Redesigning a nanobody against ThiS

The target is the thiamine biosynthesis protein ThiS from Micrococcales.

Target sequence: MESRSAPVPGPGTGASLPEIEVHLFAAVAAALGAERMLLRAGTVDEALGQLRAATDAPGARVLDSCSLLVNSVVCRDRTRALAPGDRVDVLPPFAGG

Starting nanobody, numbered sequentially along the chain: QVQLVEYGGGSVQAGGYLRLSCVASGSTSSIDGMGWYRQAPGKERELVASIYINGYTEYADSVKGRFTISRDNAKNTVYLQMNSLKPEDTAVYYCAALSSSYGGKTYWGQGTQVTVSS

Here is the predicted structure of the unmutated complex.
């Protein structure tokens, strides 16, 4: 498995946001060109903002309609705080229709 | 690149059961979601149930508690167990698969008829 071992910021860097693992599916993965990403974000909304910034307008619209899981549990409150090592799954609606 | 074939459609009395299966073949490595839609005559196609490879499932409200979707990851096969069938479940059922590649392409099967008589 390819390591996602980006350097952890050392003491004195000022970086306080938790490092989280984001898993992307279907059209979201296609839009971002990745199925997994490491992000530093304090909330689900902040993580989504970073994903939106990393794609184009069509990709951002897909993100706006996604379901979100934090550690395999549906997350409806996107202001929810994240902790280091949290897993966030980003699932577009099953849009075959 | 991906072909989907549905099995298990047919006719059954109300209160009965059917099990649908859908087998994906071809370039299936990027498929990370599969599911079922249905379309009754004169109605719009509606999502029935879906499952992603992480195990997350969704169901239409009209089928919750009666239908169960499951996936055999080793065979790229998805199943729909349909219990307590009602005449309102009569429709053509279509398998769909979602790709994480190719711009997020969706693949469709040709459909299988389910008929529930009262």
């Amino acid at each position: 498995m390819e390591s996602r071992s980006a350097p952890v910021p050392g003491p004195g860097t000022g970086a306080s946001l938790p490092e989280i693992e984001v898993h992307l599916f279907a059209a979201v993965a296609a839009a971002l060109g990745a199925e997994r990403m490491l992000l530093r974000a304090g909330t689900v909304d902040e993580a989504l903002g970073q994903l939106r910034a990393a794609t184009d307008a069509p990709g951002a619209r897909v993100l706006d309609s996604c379901s979100l899981l934090v550690n395999s549990v549906v997350c409806r409150d996107r202001t929810r705080a994240l902790a280091p090592g949290d897993r966030v799954d980003v699932l577009p609606p099953f849009a075959g229709g | 690149q991906v072909q989907l074939v549905e099995y298990g459609g047919g006719s059954v009395q109300a209160g009965g059961y059917l099990r649908l299966s859908c087998v994906a073949s071809g370039s299936t490595s990027s498929i990370d979601g599969m599911g079922w839609y249905r379309q009754a005559p004169g109605k719009e196609r509606e999502l029935v149930a879906s499952i992603y490879i992480n195990g997350y499932t969704e169901y239409a409200d009209s089928v919750k508690g009666r239908f169960t979707i499951s996936r055999d990851n080793a065979k790229n096969t998805v199943y729909l167990q349909m219990n307590s069938l009602k005449p309102e479940d009569t429709a053509v059922y279509y398998c769909a698969a979602l790709s994480s590649s190719y711009g997020g392409k969706t693949y469709w099967g040709q459909g299988t008829q389910v008929t529930v008589s009262s």

Nothing here rests on binding measurements; every structure and every effect is a prediction.

Round 1. With the starting nanobody as the baseline, what follows from N to S at position 54? In CDR2, N54 lies against the target's F25 and hydrogen-bonds to its D89.

Result: Predicted affinity falls sharply, and no reliable binding pose emerges. Serine is shorter than asparagine and probably cannot both reach D89 and cover F25.

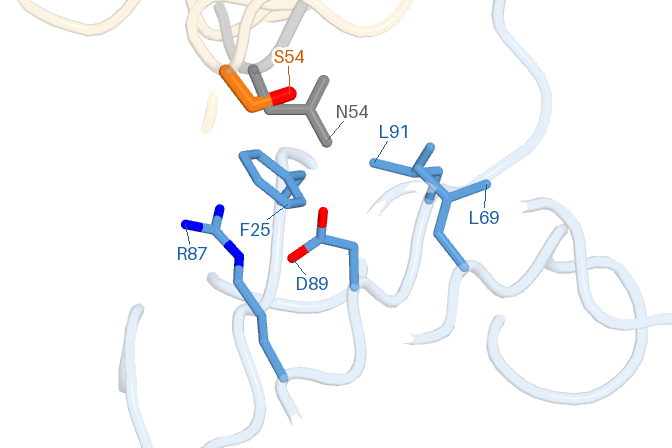
N to S at position 54 near target F25, L69 and D89, with the old side chain gray, the new one orange and target residues blue. Throughout, dashed lines are the polar contacts of just the one model drawn; the text follows the consensus of the predictions, so the two can differ.

Round 2. How does the nanobody respond to G to E at position 33? This CDR1 glycine only grazes the target's F94.

Result: The replacement is expected to reduce affinity greatly, and the complex cannot be modelled with confidence. Glutamate would bring bulk and a charge next to a hydrophobic ring, and either could be the obstacle.

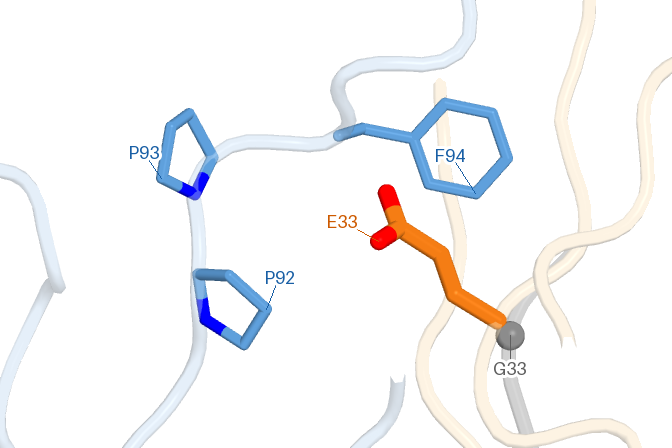
G to E at position 33, overlaid on the earlier pose beside target P92, P93 and F94.

Round 3. What about G to F at position 35? This CDR1 glycine also makes only faint contact with target F94.

Result: Predicted affinity drops steeply, again without a dependable pose. Two aromatic rings can pack well together, but the glycine probably leaves space that F94 needs, and a second ring would compete for it.

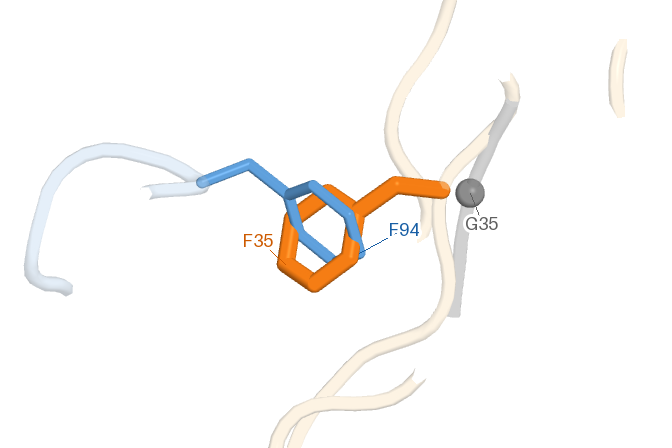
G to F at position 35, overlaid on the earlier pose with target F94.

Round 4. What is the joint effect of Y to F at position 56, A to V at position 96 and L to R at position 98? Y56 in CDR2 rests on the target's L69 and L91. In CDR3, A96 touches target F94, and L98 touches both A26 and F94.

Result: Together they are expected to reduce affinity. All three new residues keep the old partners, and R98 adds a hydrogen bond to the backbone of target P93. However, the nanobody's framework residue Y37 loses its packing on F94 and its hydrogen bond to the backbone of target G96. Larger side chains may crowd F94, though no single replacement can be blamed.

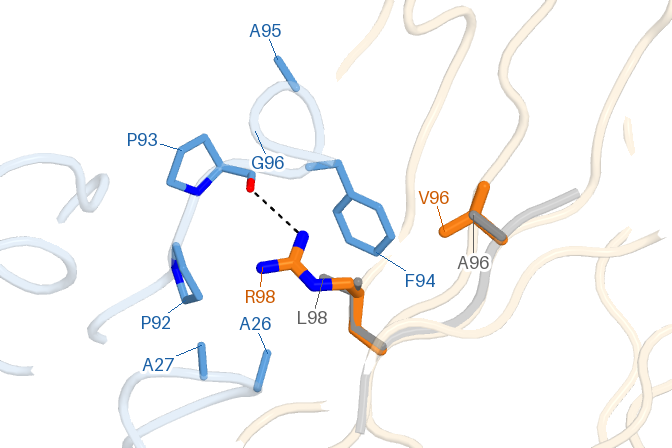
L to R at position 98 and A to V at position 96, with target A26 and the stretch from P92 to G96.

Round 5. What does S to R at position 101 do? S101, in CDR3, barely reaches the target's A30.

Result: Predicted affinity rises, and the baseline now includes R101. The arginine forms a salt bridge with target E35 and a hydrogen bond to the backbone of E2. It also lies against target R4, a like charge. Pairing with E35 probably helps outweigh that repulsion.

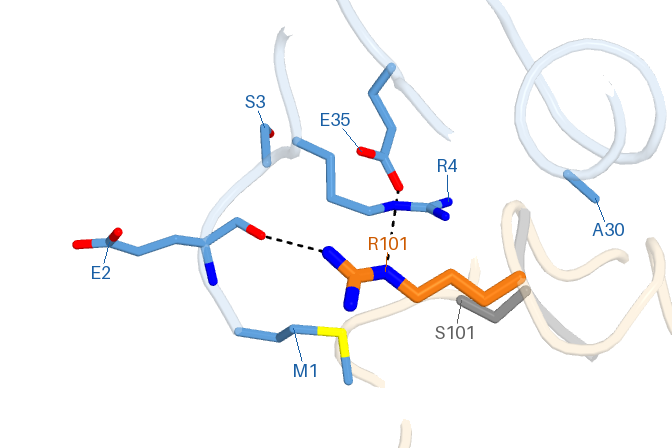
S to R at position 101, with target E2, R4, A30 and E35.

Round 6. How does Y to F at position 52 compare with the baseline? This CDR2 tyrosine packs against the target's F25, L91 and F94 and hydrogen-bonds to the backbone of P92.

Result: The replacement is expected to enhance affinity, so F52 is carried forward. The ring keeps its hydrophobic partners while the hydrogen bond disappears. A hydroxyl must shed water to enter such a nonpolar site, and its bond to P92 may not have repaid that cost.

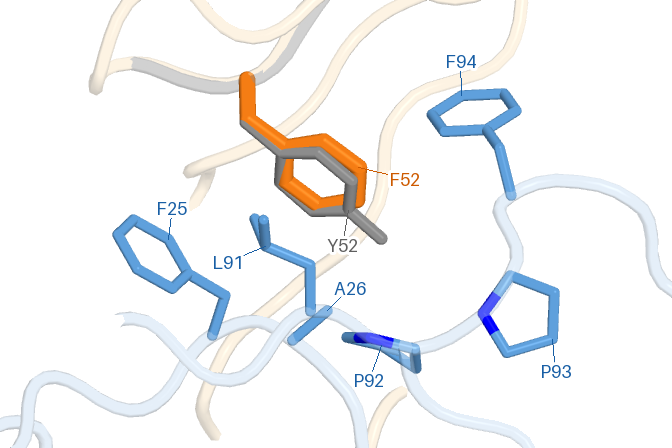
Y to F at position 52 among target F25, L91, P92 and F94.

Round 7. What happens with L to F at position 98? The leucine sits against the target's A26 and F94.

Result: There is a large fall in predicted affinity. F98 still touches F94 but leaves A26, and the pose shifts. The nanobody's A96 loses contact with F94, and R101 loses its salt bridge to E35. The rigid ring seems to fit poorly in the leucine's place and to move the whole nanobody.

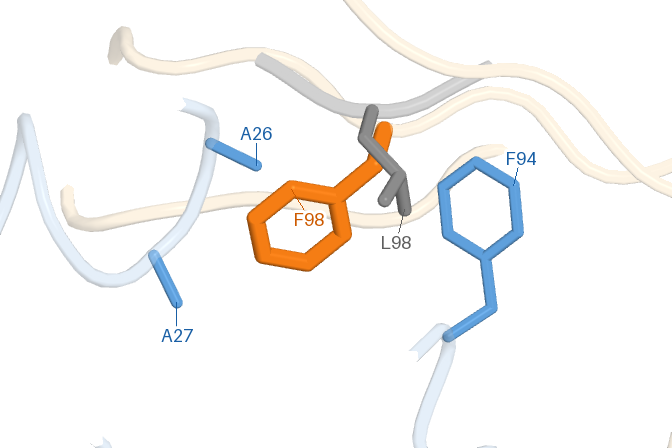
L to F at position 98, with target A26, A27 and F94.

Round 8. How do G to V at position 33, S to N at position 50 and S to E at position 100 act together? G33 brushes target F94, and S50 in CDR2 packs against it. S100 in CDR3 makes backbone hydrogen bonds with the target's R4 and A30, and both touches and hydrogen-bonds to E35.

Result: Predicted affinity is far lower, with no trustworthy pose. E100 would face the like charge of E35, while V33 and N50 could crowd F94. These possible causes cannot be separated.

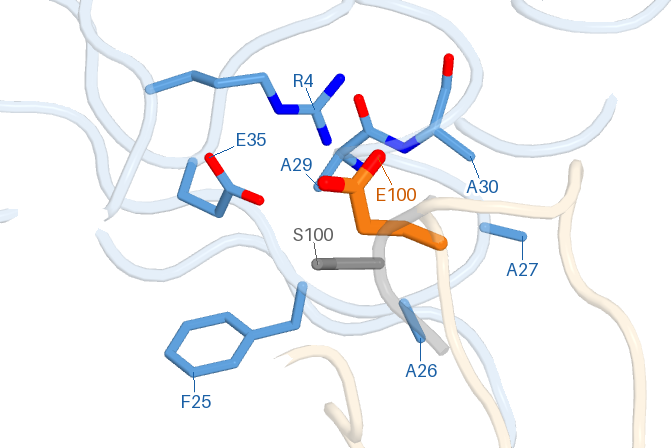
S to E at position 100, overlaid on the earlier pose near target R4, A30 and E35.

Round 9. What comes of F to Y at position 52, T to R at position 57 and R to S at position 101? F52 packs on the target's F25, L91 and F94, and R101 pairs with E35 while lying against R4. T57 in CDR2 has no lasting target contact.

Result: This set is expected to reduce affinity substantially. Y52 regains its bond to P92, S101 gives up the salt bridge, and R57 finds no steady partner. Undoing both earlier gains probably explains much of the fall, although R57 may contribute.

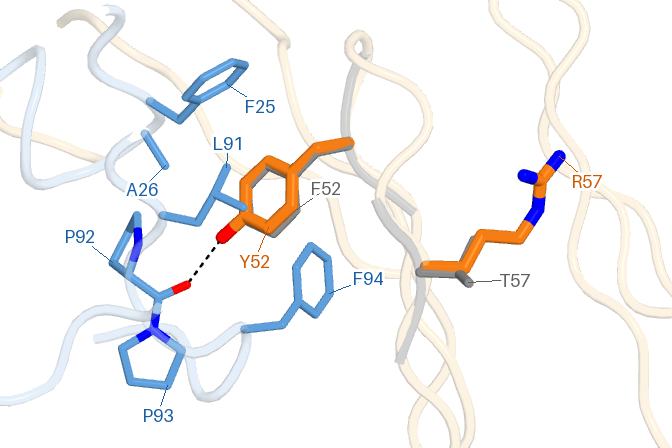
F to Y at position 52 and T to R at position 57, with target F25, L91, P92 and F94.

Round 10. What is the effect of G to M at position 104? This CDR3 glycine lightly touches the target's A27 and A30.

Result: Predicted affinity falls a long way. M104 packs on target A26 and A27, but the nanobody's S100 loses its backbone bond to A30 and its hold on E35. The added side chain probably displaces the loop, costing more than the new packing gains.

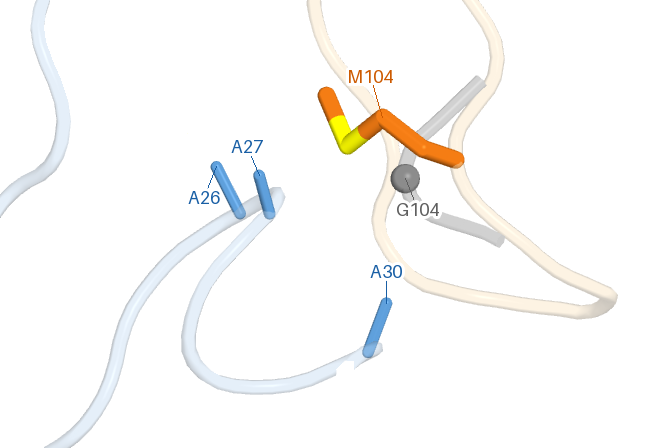
G to M at position 104 beside target A26, A27 and A30.

Round 11. Where do N to E at position 54, G to Y at position 55 and S to T at position 99 lead? N54 engages the target's F25 and D89, its neighbor G55 has no steady contact, and S99 in CDR3 skims A26 and A27.

Result: A marked reduction in affinity is predicted. Y55 hydrogen-bonds to target S72 and D89 and packs on S72, while T99 stays in faint contact and E54 has no stable partner. Elsewhere, F52 leaves F25, S100 loses its backbone bond to A30, and the salt bridge from R101 breaks. Repulsion between E54 and D89 is plausible, but it is not tested alone.

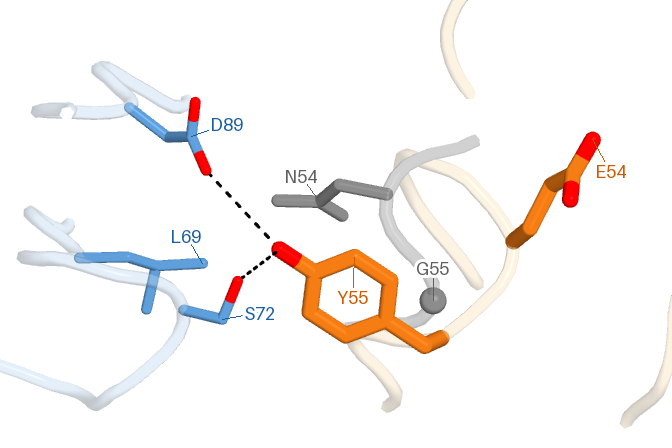
N to E at position 54 and G to Y at position 55 near target L69, S72 and D89, with the old binder overlaid on the new pose.

Round 12. What do G to H at position 35, L to I at position 98 and G to R at position 104 do as a group? G35 grazes the target's F94, L98 packs on A26 and F94, and G104 grazes A27 and A30.

Result: They are expected to reduce affinity severely, and no convincing pose is found. Enlarging either glycine alone was already costly, so crowding is a reasonable inference. The effect of I98 remains unknown.

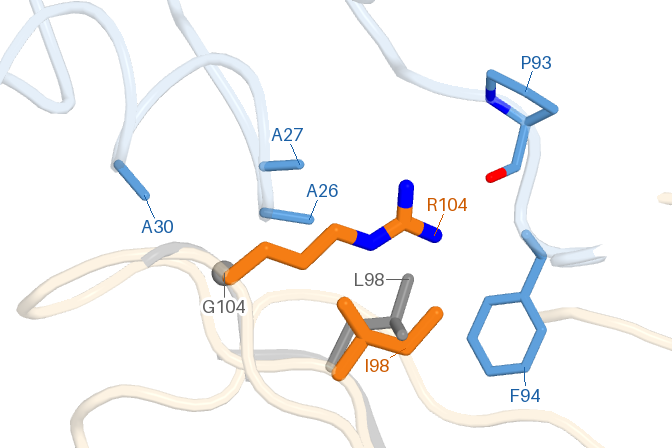
G to R at position 104 and L to I at position 98, overlaid on the earlier pose with target A26, A27, A30 and F94.

Round 13. How does G to A at position 33 fare? The glycine has only its slight contact with target F94.

Result: Predicted affinity is about unchanged, and the baseline keeps G33. A33 does pack on F94. There appears to be room for a methyl group here, unlike the glutamate of round 2, but filling it brings no clear benefit.

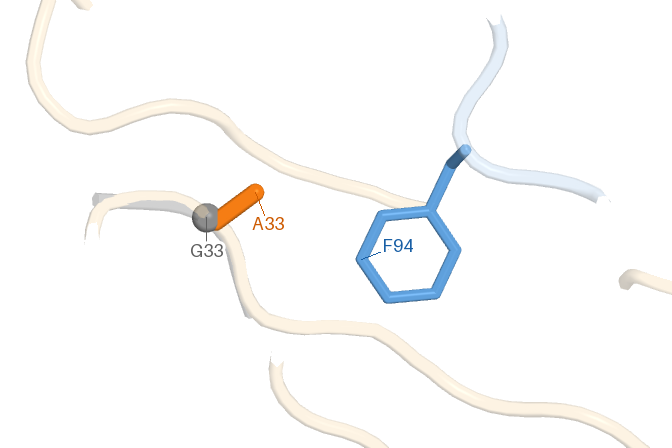
G to A at position 33 next to target F94.

Round 14. What about S to N at position 100? The serine has backbone bonds with the target's R4 and A30, along with packing and a hydrogen bond at E35.

Result: Little change in affinity is expected, so the baseline stands. N100 keeps the backbone bond to A30 and packs on A26 and E35, but lacks the hydrogen bonds to R4 and E35. The gains and losses may roughly cancel.

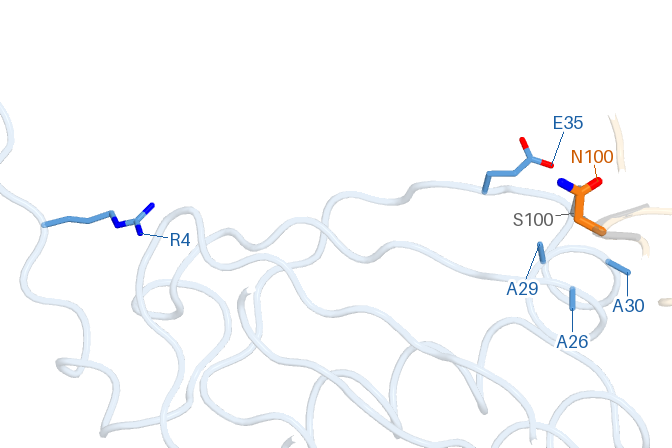
S to N at position 100, with target R4, A26, A30 and E35.

Round 15. What follows from F to M at position 52, I to F at position 53 and S to K at position 100? F52 contacts the target's F25, L91 and F94, I53 in CDR2 leans on F25, and S100 holds R4, A30 and E35.

Result: Predicted affinity falls heavily, and the pose cannot be established. The CDR2 replacements could spoil the fit around F25, and lysine may be too long for position 100 despite the nearby acid. Any of the three could be responsible.

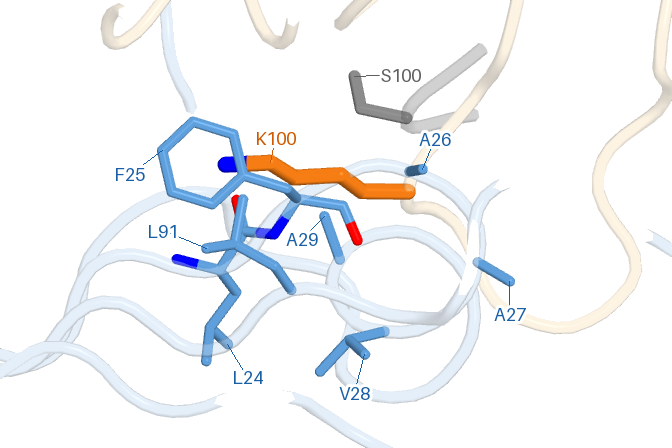
S to K at position 100, overlaid on the earlier pose near target F25, A26, A29 and L91.

Round 16. How do G to A at position 33, S to N at position 100 and G to I at position 103 perform together? G33 brushes the target's F94, S100 bonds to R4, A30 and E35, and G103 in CDR3 just reaches A30.

Result: The combination is expected to enhance affinity, and all three enter the baseline. I103 packs on target A30, A31 and P58, and A33 on F94. N100 touches A26, keeps the backbone bond to A30 and hydrogen-bonds to E35, while the nanobody's Y37 loses its bond to the backbone of F94. Since A33 and N100 were each neutral alone, the hydrophobic packing of I103 is a plausible contributor. It is never tested by itself, so the gain belongs to the set.

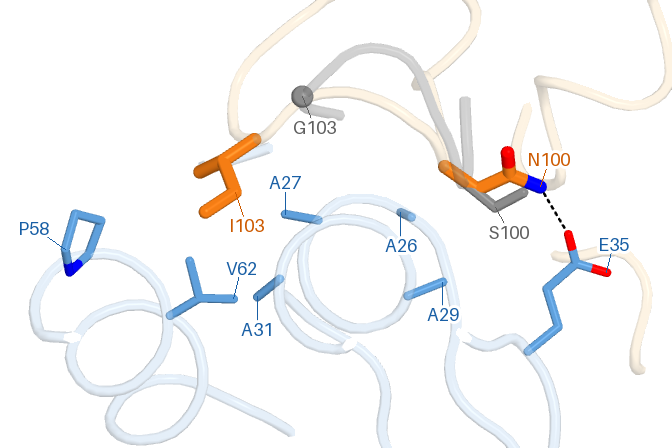
S to N at position 100 and G to I at position 103, with target A26, A31, E35 and P58.

Round 17. What is the outcome of G to D at position 35, Y to S at position 56 and R to N at position 101? G35 lies close to the target's F94, Y56 covers L69 and L91, and R101 pairs with E35.

Result: Predicted affinity is much lower, and no secure pose is obtained. The set would put a charge beside F94, uncover the two leucines and remove the salt bridge. The share of each is unknown.

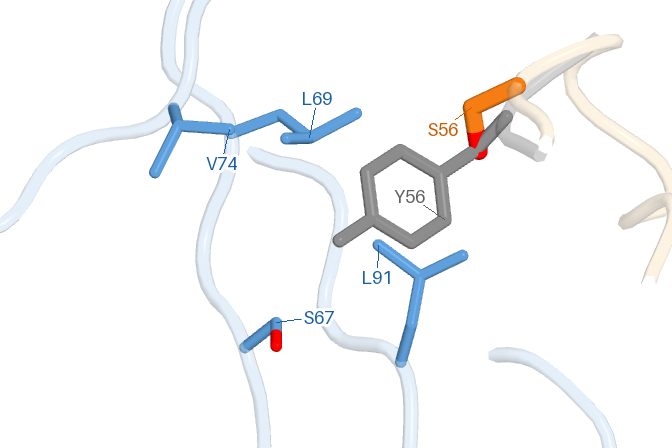
Y to S at position 56, overlaid on the earlier pose with target S67, L69, V74 and L91.

The best design overall is the baseline from round 16, with A33, F52, N100, R101 and I103. Its interface is modelled with confidence, and its predicted affinity is far above that of the starting nanobody.

Final sequence: QVQLVEYGGGSVQAGGYLRLSCVASGSTSSIDAMGWYRQAPGKERELVASIFINGYTEYADSVKGRFTISRDNAKNTVYLQMNSLKPEDTAVYYCAALSNRYIGKTYWGQGTQVTVSS

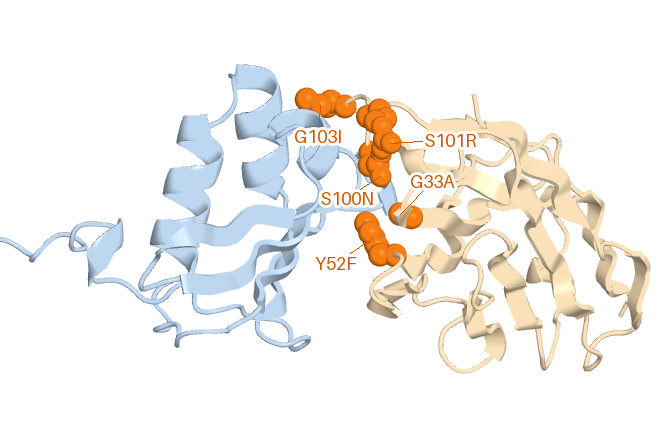
The final complex, with the target pale blue, the nanobody pale orange and side chains that differ from the start as orange spheres.

The predictions favor a close, largely nonpolar fit around the target's F94, which meets the nanobody's A33, Y37, L47, S50, F52, A96 and L98. They prefer glycine at position 35, glycine or alanine at 33, leucine over phenylalanine at 98, and phenylalanine over tyrosine at 52. On the target's strands, the favored design keeps N54 against F25 and D89, with D32 and I53 also on F25 and an aromatic ring at 56 over L69 and L91.

In CDR3, the predictions favor arginine at 101 to pair with target E35, and serine or asparagine at 100 with its backbone bonded to target A30. Isoleucine at 103, against target A30, A31 and P58, is favored as part of a combination. They argue against bulk at positions 35 and 104, glutamate at 33, serine at 54, and new contacts made at the expense of the existing hold on F94, A30 and E35.